Binding a methyltransferase, one change at a time

A tryptophan, set in a loop beside a run of strands, marks the site considered here on the target, a methyltransferase. The binder is a 78-residue minibinder. All structures and binding outcomes below come from a model, and none has been measured.

Target sequence: MNAQANAGYFDNIYQQPDPFGYATRWYETRKRDILLATLPRTTFARGWELGCSNGEATRGLAARCDYLLATDMSAAAVEQAKQRVGERSNVEILQACHPQQWPVGSFNLIVLSEIGYYLATAELEDLIVRIQNALTADGLLVACHWKHPFEQAQQDGTEVHACIARLLTLPVAYRYDDSDFVLEAWTAQPLSVAQQEGLR

Starting binder sequence: GRQRQRQRDKDGDEVEVTLTFDDDNNLSSWEVELLESASGSASSDDVEVIPVFSTDESVLVRVKTPSGNFLRFEFKKQ

This is the structural model for those sequences.
Amino acid sequence: MNAQANAGYFDNIYQQPDPFGYATRWYETRKRDILLATLPRTTFARGWELGCSNGEATRGLAARCDYLLATDMSAAAVEQAKQRVGERSNVEILQACHPQQWPVGSFNLIVLSEIGYYLATAELEDLIVRIQNALTADGLLVACHWKHPFEQAQQDGTEVHACIARLLTLPVAYRYDDSDFVLEAWTAQPLSVAQQEGLR
Amino acid sequence: GRQRQRQRDKDGDEVEVTLTFDDDNNLSSWEVELLESASGSASSDDVEVIPVFSTDESVLVRVKTPSGNFLRFEFKKQ
Repeated sequence: MNAQANAGYFDNIYQQPDPFGYATRWYETRKRDILLATLPRTTFARGWELGCSNGEATRGLAARCDYLLATDMSAAAVEQAKQRVGERSNVEILQACHPQQWPVGSFNLIVLSEIGYYLATAELEDLIVRIQNALTADGLLVACHWKHPFEQAQQDGTEVHACIARLLTLPVAYRYDDSDFVLEAWTAQPLSVAQQEGLR
Repeated sequence: GRQRQRQRDKDGDEVEVTLTFDDDNNLSSWEVELLESASGSASSDDVEVIPVFSTDESVLVRVKTPSGNFLRFEFKKQ
């Protein structure tokens, strides 16, 4: 295999179709299913997927939101996400570079998946502050990051989640942490699912 | 300057969105008005504005009408 031909392969993921079945890999399906299953509400009024990639999670998130905004800096990723999700009146999929292009208003759900480690610490800190200001009083931030180092990363996923935990003033709602990724959520919502349903 | 658009949802609610831009072509305010109510009893206060999103090229405003439908308004920046 030509090493030079593969050097840009992973950097160009959004420029080409999924040539190795990344959209169908069990690892990706499992991670997406865990993320969706952990959400502590059947429906959120306003969701934002910050960094939607090719839209693998976007369809599932759309089913859990009255309104879903999905953004990504990559036009190619956004185009693939639009194809995957199809037209839905409650979903907006947009190319946007954050923080320069930032939505006005508040969200009950913000998903920050697989983008935090591309940011330098100061950029990540600024993003976290802005995310907290974009959450409603009952809002939930869910973050999910690969833990292992790779060439394009400024820091690893564990460092990203440590930074979020340090700056965010919301308590941890739940965490799933395994050998390869960490999924973590924060909210000021005082009641668990069982409490909201009167089970305790 | 001001830009204005109106749309009607499938149930008959008609909504007008007005955007105001400052001298630097930045969005300074928006207004939403219910011009016609499908039920006959809703008012502009019953129109829910979903987050306004501004890019270099456009401003996107989404609204939820009193009938529960979503309308999408896109205004090109000049």

Every change is made in the binder. Each variant is compared with the reference, meaning the best design so far, which at first is the starting binder.

1. Q: L60 lies on the binder's fifth strand. The model cannot place the starting binder reliably, so this leucine has no known partners. Is binding predicted to be better with L60A? A: No, worse. The variant has no reliable placement either, so contacts cannot explain the decline. Leucine stays.

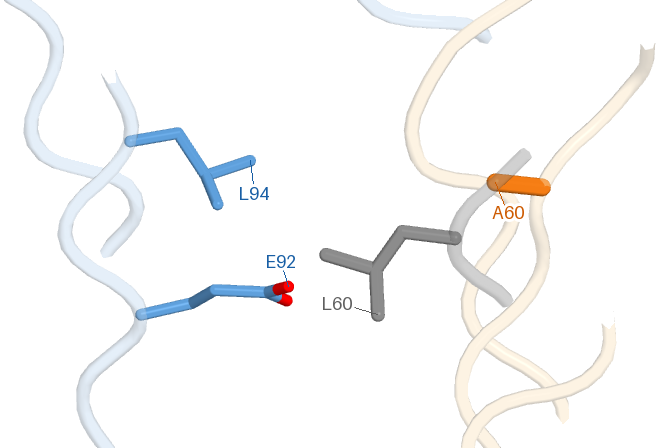
L60A near target E92 and L94, with the old side chain gray, the new one orange and target residues blue. Dashes in these pictures mark polar contacts in a single prediction; some don't hold up in repeat predictions, and the text doesn't count them.

2. Q: R62, on the same strand, also has no dependable contacts. Would R62N be expected to disrupt binding? A: No, it greatly enhances predicted binding. The binder now takes a definite position, with N62 hydrogen bonding to target Y67 and E92 and resting against Y67. A short amide, able to both donate and accept hydrogen bonds, probably fits this pair better than a long, charged arginine. This variant becomes the reference.

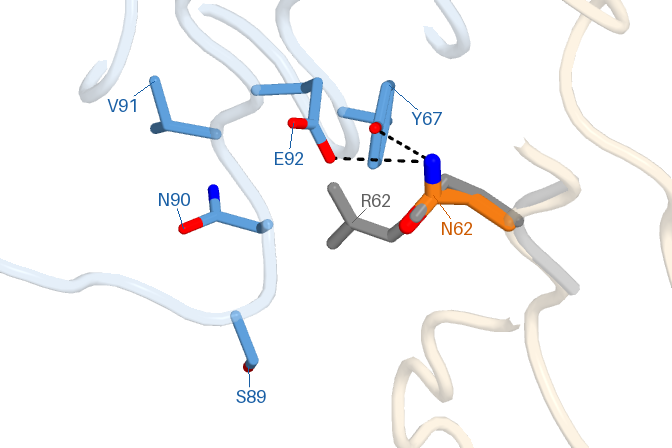
R62N with target Y67, S89, N90, V91 and E92.

3. Q: E36, on the binder's third strand, makes no lasting contact with the target. Does E36R favour predicted binding or disfavour it? A: It strongly disfavours it. Arginine finds no steady partner either, so the contacts offer no explanation. The charge reversal may act indirectly, perhaps through the binder's own fold.

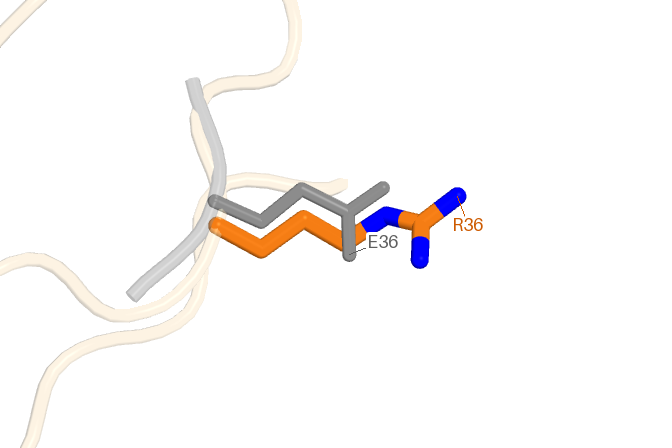
E36R, with no target residue close enough to be drawn.

4. Q: F53, on the binder's fourth strand, nestles against target L94, A96, H98, Q101, W102 and P103. With F53K, would the modelled binder hold on more firmly? A: No, far less firmly, and it loses its defined position. The patch is largely nonpolar, so a flexible, charged lysine is probably a poor substitute for a broad hydrophobic ring.

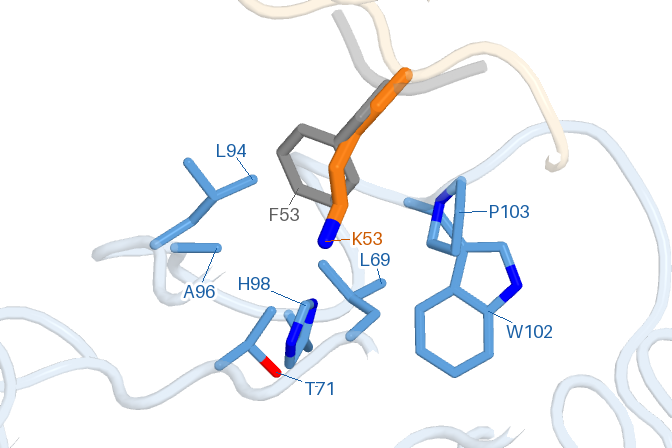
F53K laid onto the earlier design's pose, with target residues including L94, A96, W102 and P103.

5. Q: Binder N62 hydrogen bonds to target Y67 and E92 and leans on Y67. Does the N62K variant retain, exceed or fall short of the reference's predicted binding? A: It falls far short. Lysine still touches Y67, forms a salt bridge with E92 and hydrogen bonds to the backbone of target S89, but the hydrogen bond to Y67 is gone. Binder L60 gains contact with E92, while binder P51 leaves target S106. A new salt bridge apparently cannot replace asparagine's compact fit to both partners.

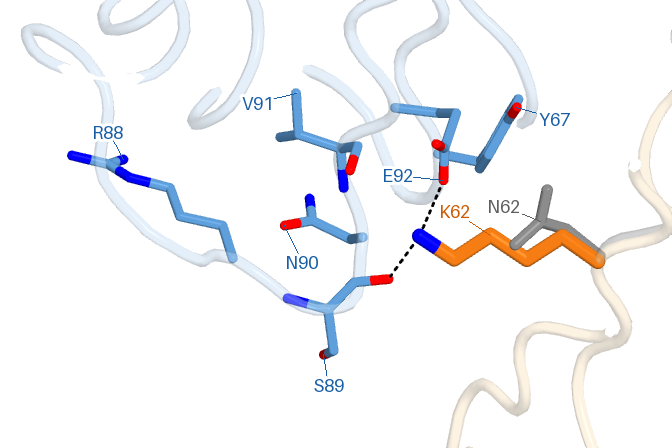
N62K with target residues including Y67, S89 and E92.

6. Q: Asparagine remains at binder position 62, bonded to target Y67 and E92. Does the model have the binder binding better with N62I? A: No, far worse. Isoleucine lies against Y67 but makes neither hydrogen bond. Binder P51 shifts from target R46, G105 and S106 to Y67, and binder L60 reaches E92. Similar size seems insufficient without the polar amide.

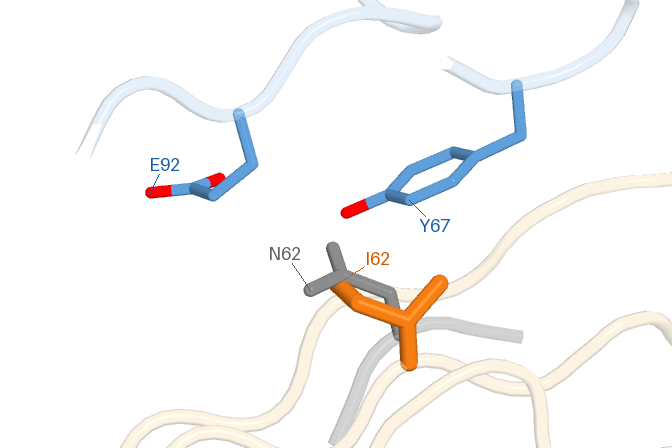
N62I with target Y67 and E92.

7. Q: The ring of binder F53 covers the target patch around L94, W102 and P103. Would F53N disrupt predicted binding? A: Yes, severely, and the model can no longer place the binder with confidence. Asparagine is uncharged, so lysine's charge is unlikely to be the whole story here. Both replacements give up a large nonpolar surface.

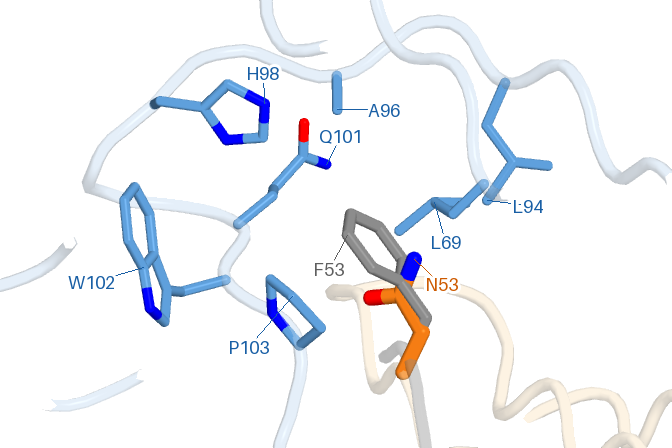
F53N laid onto the earlier design's pose, with target residues including L94, Q101, W102 and P103.

8. Q: F70, on the binder's sixth strand, rests on target Y67, S89 and N90. Is F70N computed to favour binding or disfavour it? A: It disfavours it heavily, leaving no trustworthy binding position. Although serine and asparagine are polar neighbours, a small amide probably cannot reproduce the ring's packing across them and the tyrosine.

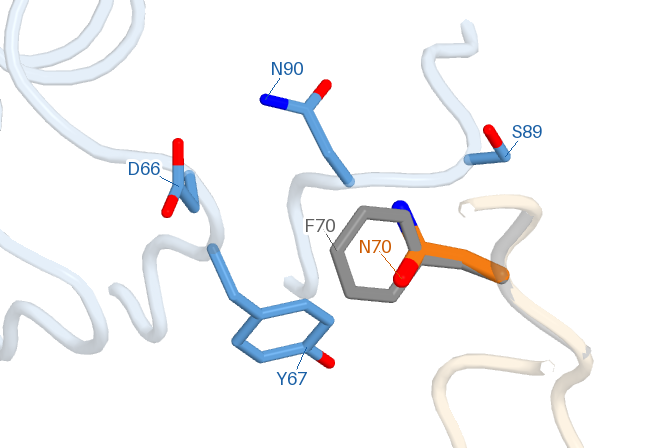
F70N laid onto the earlier design's pose, with target D66, Y67, S89 and N90.

9. Q: S54, on the binder's fourth strand, only grazes target Q101. Given S54E, would the binder be expected to grip the target more firmly? A: No, less firmly. Glutamate likewise just brushes Q101. Binder L60 picks up target E92 and binder P51 loses target S106, but these small shifts do not clearly account for the decline.

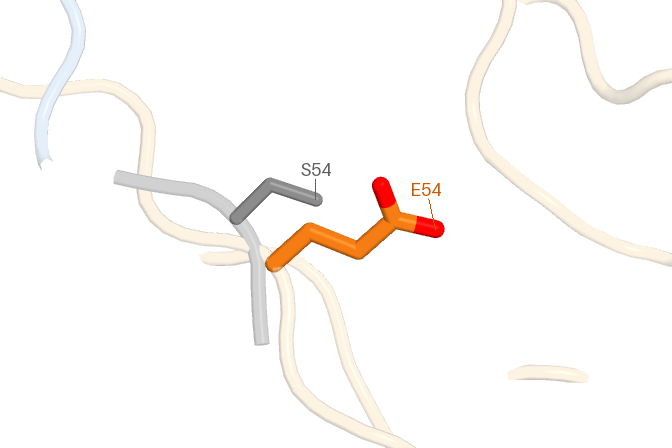
S54E, with no target residue close enough to be drawn.

10. Q: D56 sits in a binder loop, in marginal contact with target Q101. Determine whether the D56G variant retains, exceeds or falls short of the reference's predicted binding. A: It falls short by a wide margin. The faint contact persists, so the cause may lie within the binder, where glycine could loosen the loop that follows F53's strand.

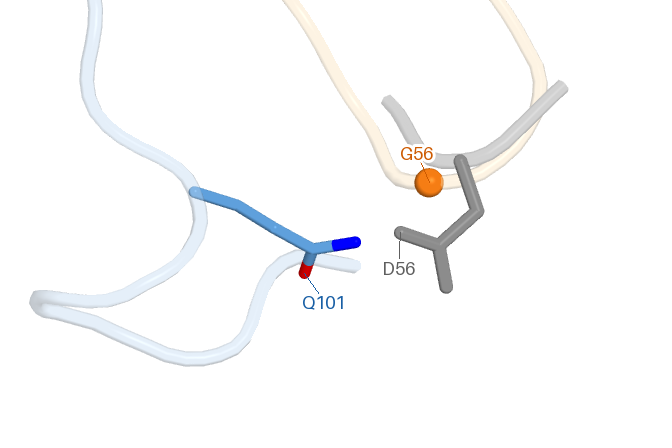
D56G with target Q101.

11. Q: Binder F70 lies across target Y67, S89 and N90. Is the binder predicted to bind better with F70V? A: No, much worse, and its placement becomes uncertain. Valine is hydrophobic and well suited to strands, but it probably lacks the reach and flat face of phenylalanine.

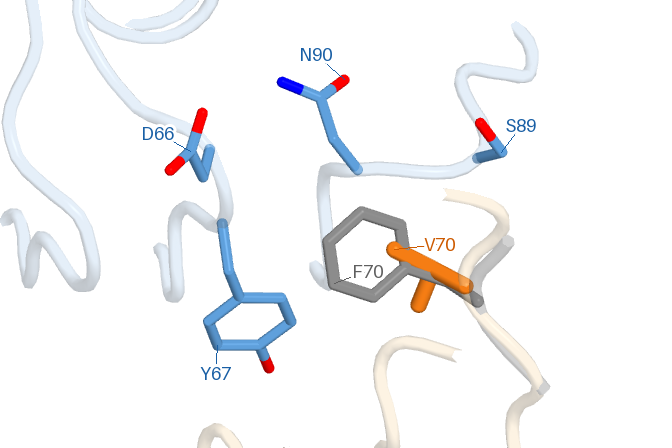
F70V with target D66, Y67, S89 and N90.

12. Q: F70Y adds a hydroxyl to that same binder ring, which contacts target Y67, S89 and N90. Would it disrupt binding in the model? A: Yes, badly. Again no reliable position emerges, so an aromatic ring alone is not enough. The hydroxyl may crowd its neighbours or be buried without a partner, though there are no contacts to confirm this.

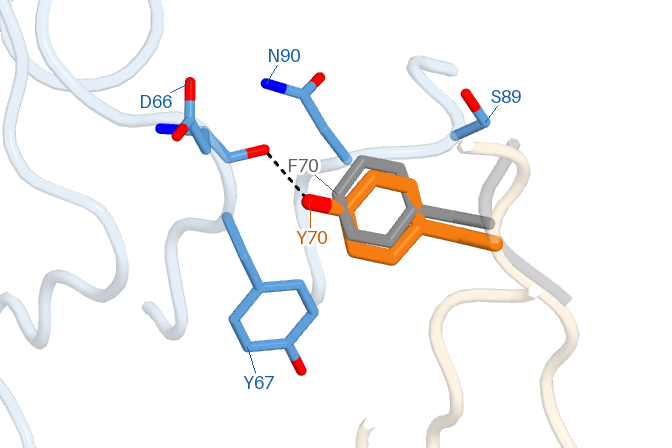
F70Y with target D66, Y67, S89 and N90.

13. Q: K64, on the binder's fifth strand, makes only glancing contact with target D66. Does K64N favour or disfavour modelled binding? A: It sharply disfavours it, and the binder no longer settles in one place. So light a contact hardly explains this, although lysine's positive charge may attract the aspartate from a distance.

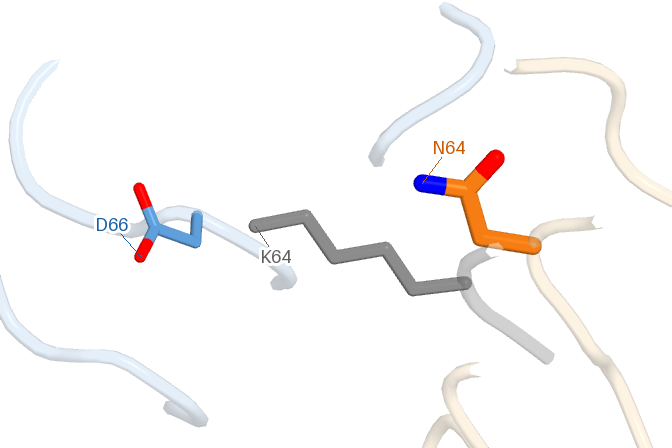
K64N with target D66.

14. Q: T55, in a binder loop, scarcely reaches target Q101. If it became asparagine, T55N, would the predicted hold be firmer? A: No, much weaker. Asparagine actually sits more closely against Q101, and binder L60 gains target E92. The added contacts do not explain the loss, which might instead reflect an altered loop shape.

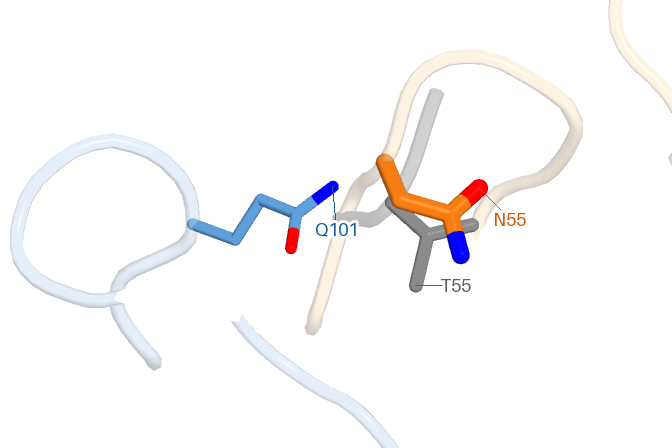
T55N with target Q101.

15. Q: P51, on the binder's fourth strand, touches target R46, G105, S106 and F107. Does the P51M variant retain, exceed or fall short of the reference's computed binding? A: It far exceeds it. Methionine reaches a different set of target residues, L69, L94 and P103. Binder L60 gains target E92, and binder F53 gives up target H98. The flexible nonpolar side chain probably fills out the hydrophobic patch beside F53, and removing proline may also make the strand more regular. This variant, carrying R62N and P51M, becomes the reference.

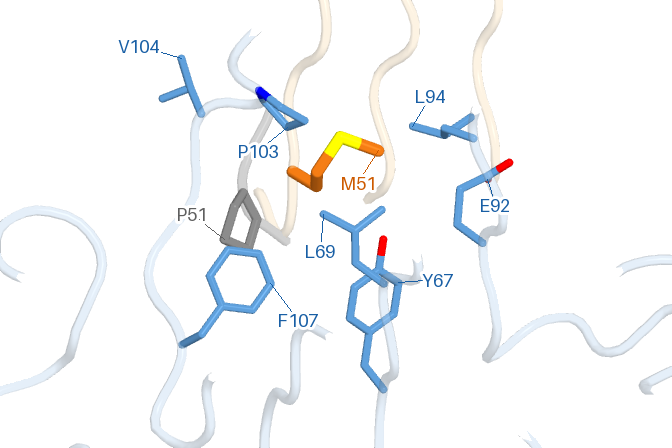
P51M with target residues including L69, L94, P103 and F107.

16. Q: In the new reference, binder N62 still hydrogen bonds to target Y67 and E92. Is predicted binding better with N62I now? A: No, it is again far worse. Isoleucine keeps only the packing against Y67, and binder M51 loses target P103. The added hydrophobic contact at position 51 does not seem to make the hydrogen bonds dispensable.

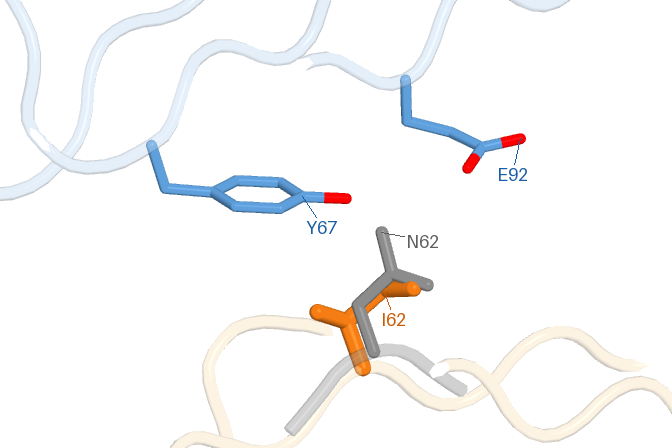
N62I in the binder carrying M51, with target Y67 and E92.

17. Q: R72, on the binder's sixth strand, lies against target E92 and forms a salt bridge with it. Would R72L be expected to disrupt binding? A: Yes, greatly, and the binder's position becomes undefined. Leucine cannot pair with a carboxylate, so the likely cost is leaving E92 without its positive partner.

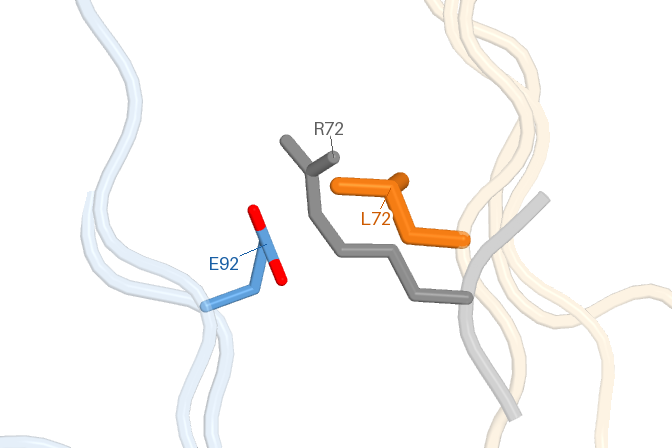
R72L with target E92.

18. Q: Binder F53 now contacts target L94, A96, Q101, W102 and P103. Does F53V favour predicted binding or disfavour it? A: It strongly disfavours it. Valine keeps only P103. Binder M51 loses target L69 and P103, and binder L60 loses target E92, although binder D56 gains a hydrogen bond to Q101. Together with the lysine and asparagine variants, this suggests that the patch needs size as well as nonpolar character.

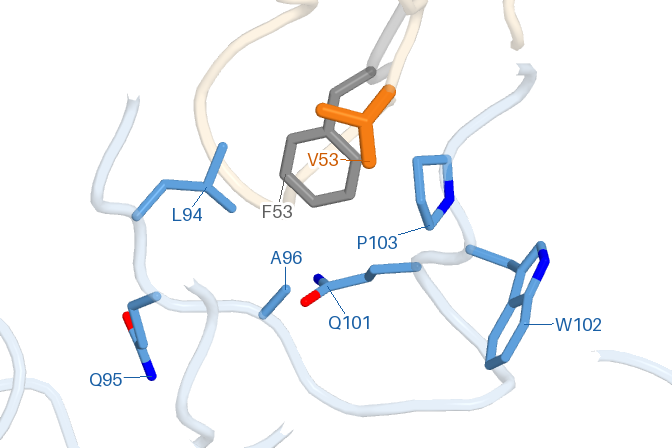
F53V with target L94, Q95, A96, Q101, W102 and P103.

The best design overall is variant 15, which differs from the start by R62N and P51M. It is predicted to bind far better than the starting binder, with a confidently modelled interface.

Final binder sequence: GRQRQRQRDKDGDEVEVTLTFDDDNNLSSWEVELLESASGSASSDDVEVIMVFSTDESVLVNVKTPSGNFLRFEFKKQ

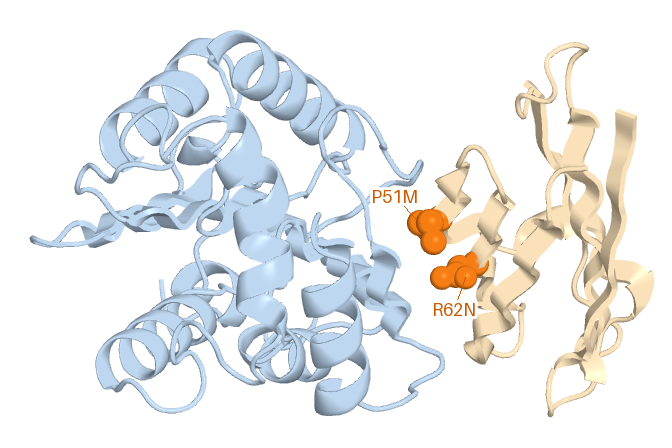
The whole final complex, with the target pale blue, the binder pale orange and the side chains that differ from the start as orange spheres.

What does this target want from a binder? The predictions favour broad nonpolar cover for its patch around L69, L94, W102 and P103, supplied by phenylalanine at binder position 53 and methionine at 51. At target Y67 and E92 they favour a short amide at 62 that hydrogen bonds to both, with arginine at 72 pairing with E92. They also favour phenylalanine at 70, spanning target D66, Y67, S89 and N90, and leucine at 60, which ends up against target E92 and L94.

Other binder residues complete the modelled interface but are untested. W30 rests on target V104, V52 forms a backbone hydrogen bond with V104, E48 makes a salt bridge with target R46, and I50 lies against R46 and Y67.

The predictions argue against smaller or polar replacements at binder positions 53 and 70, even tyrosine at 70, against long cationic or purely nonpolar side chains at 62, and against losing the charge at 72. Nor is a position free to vary because it has little contact with the target: the changes tried at binder E36, S54, T55, D56 and K64 all weaken predicted binding.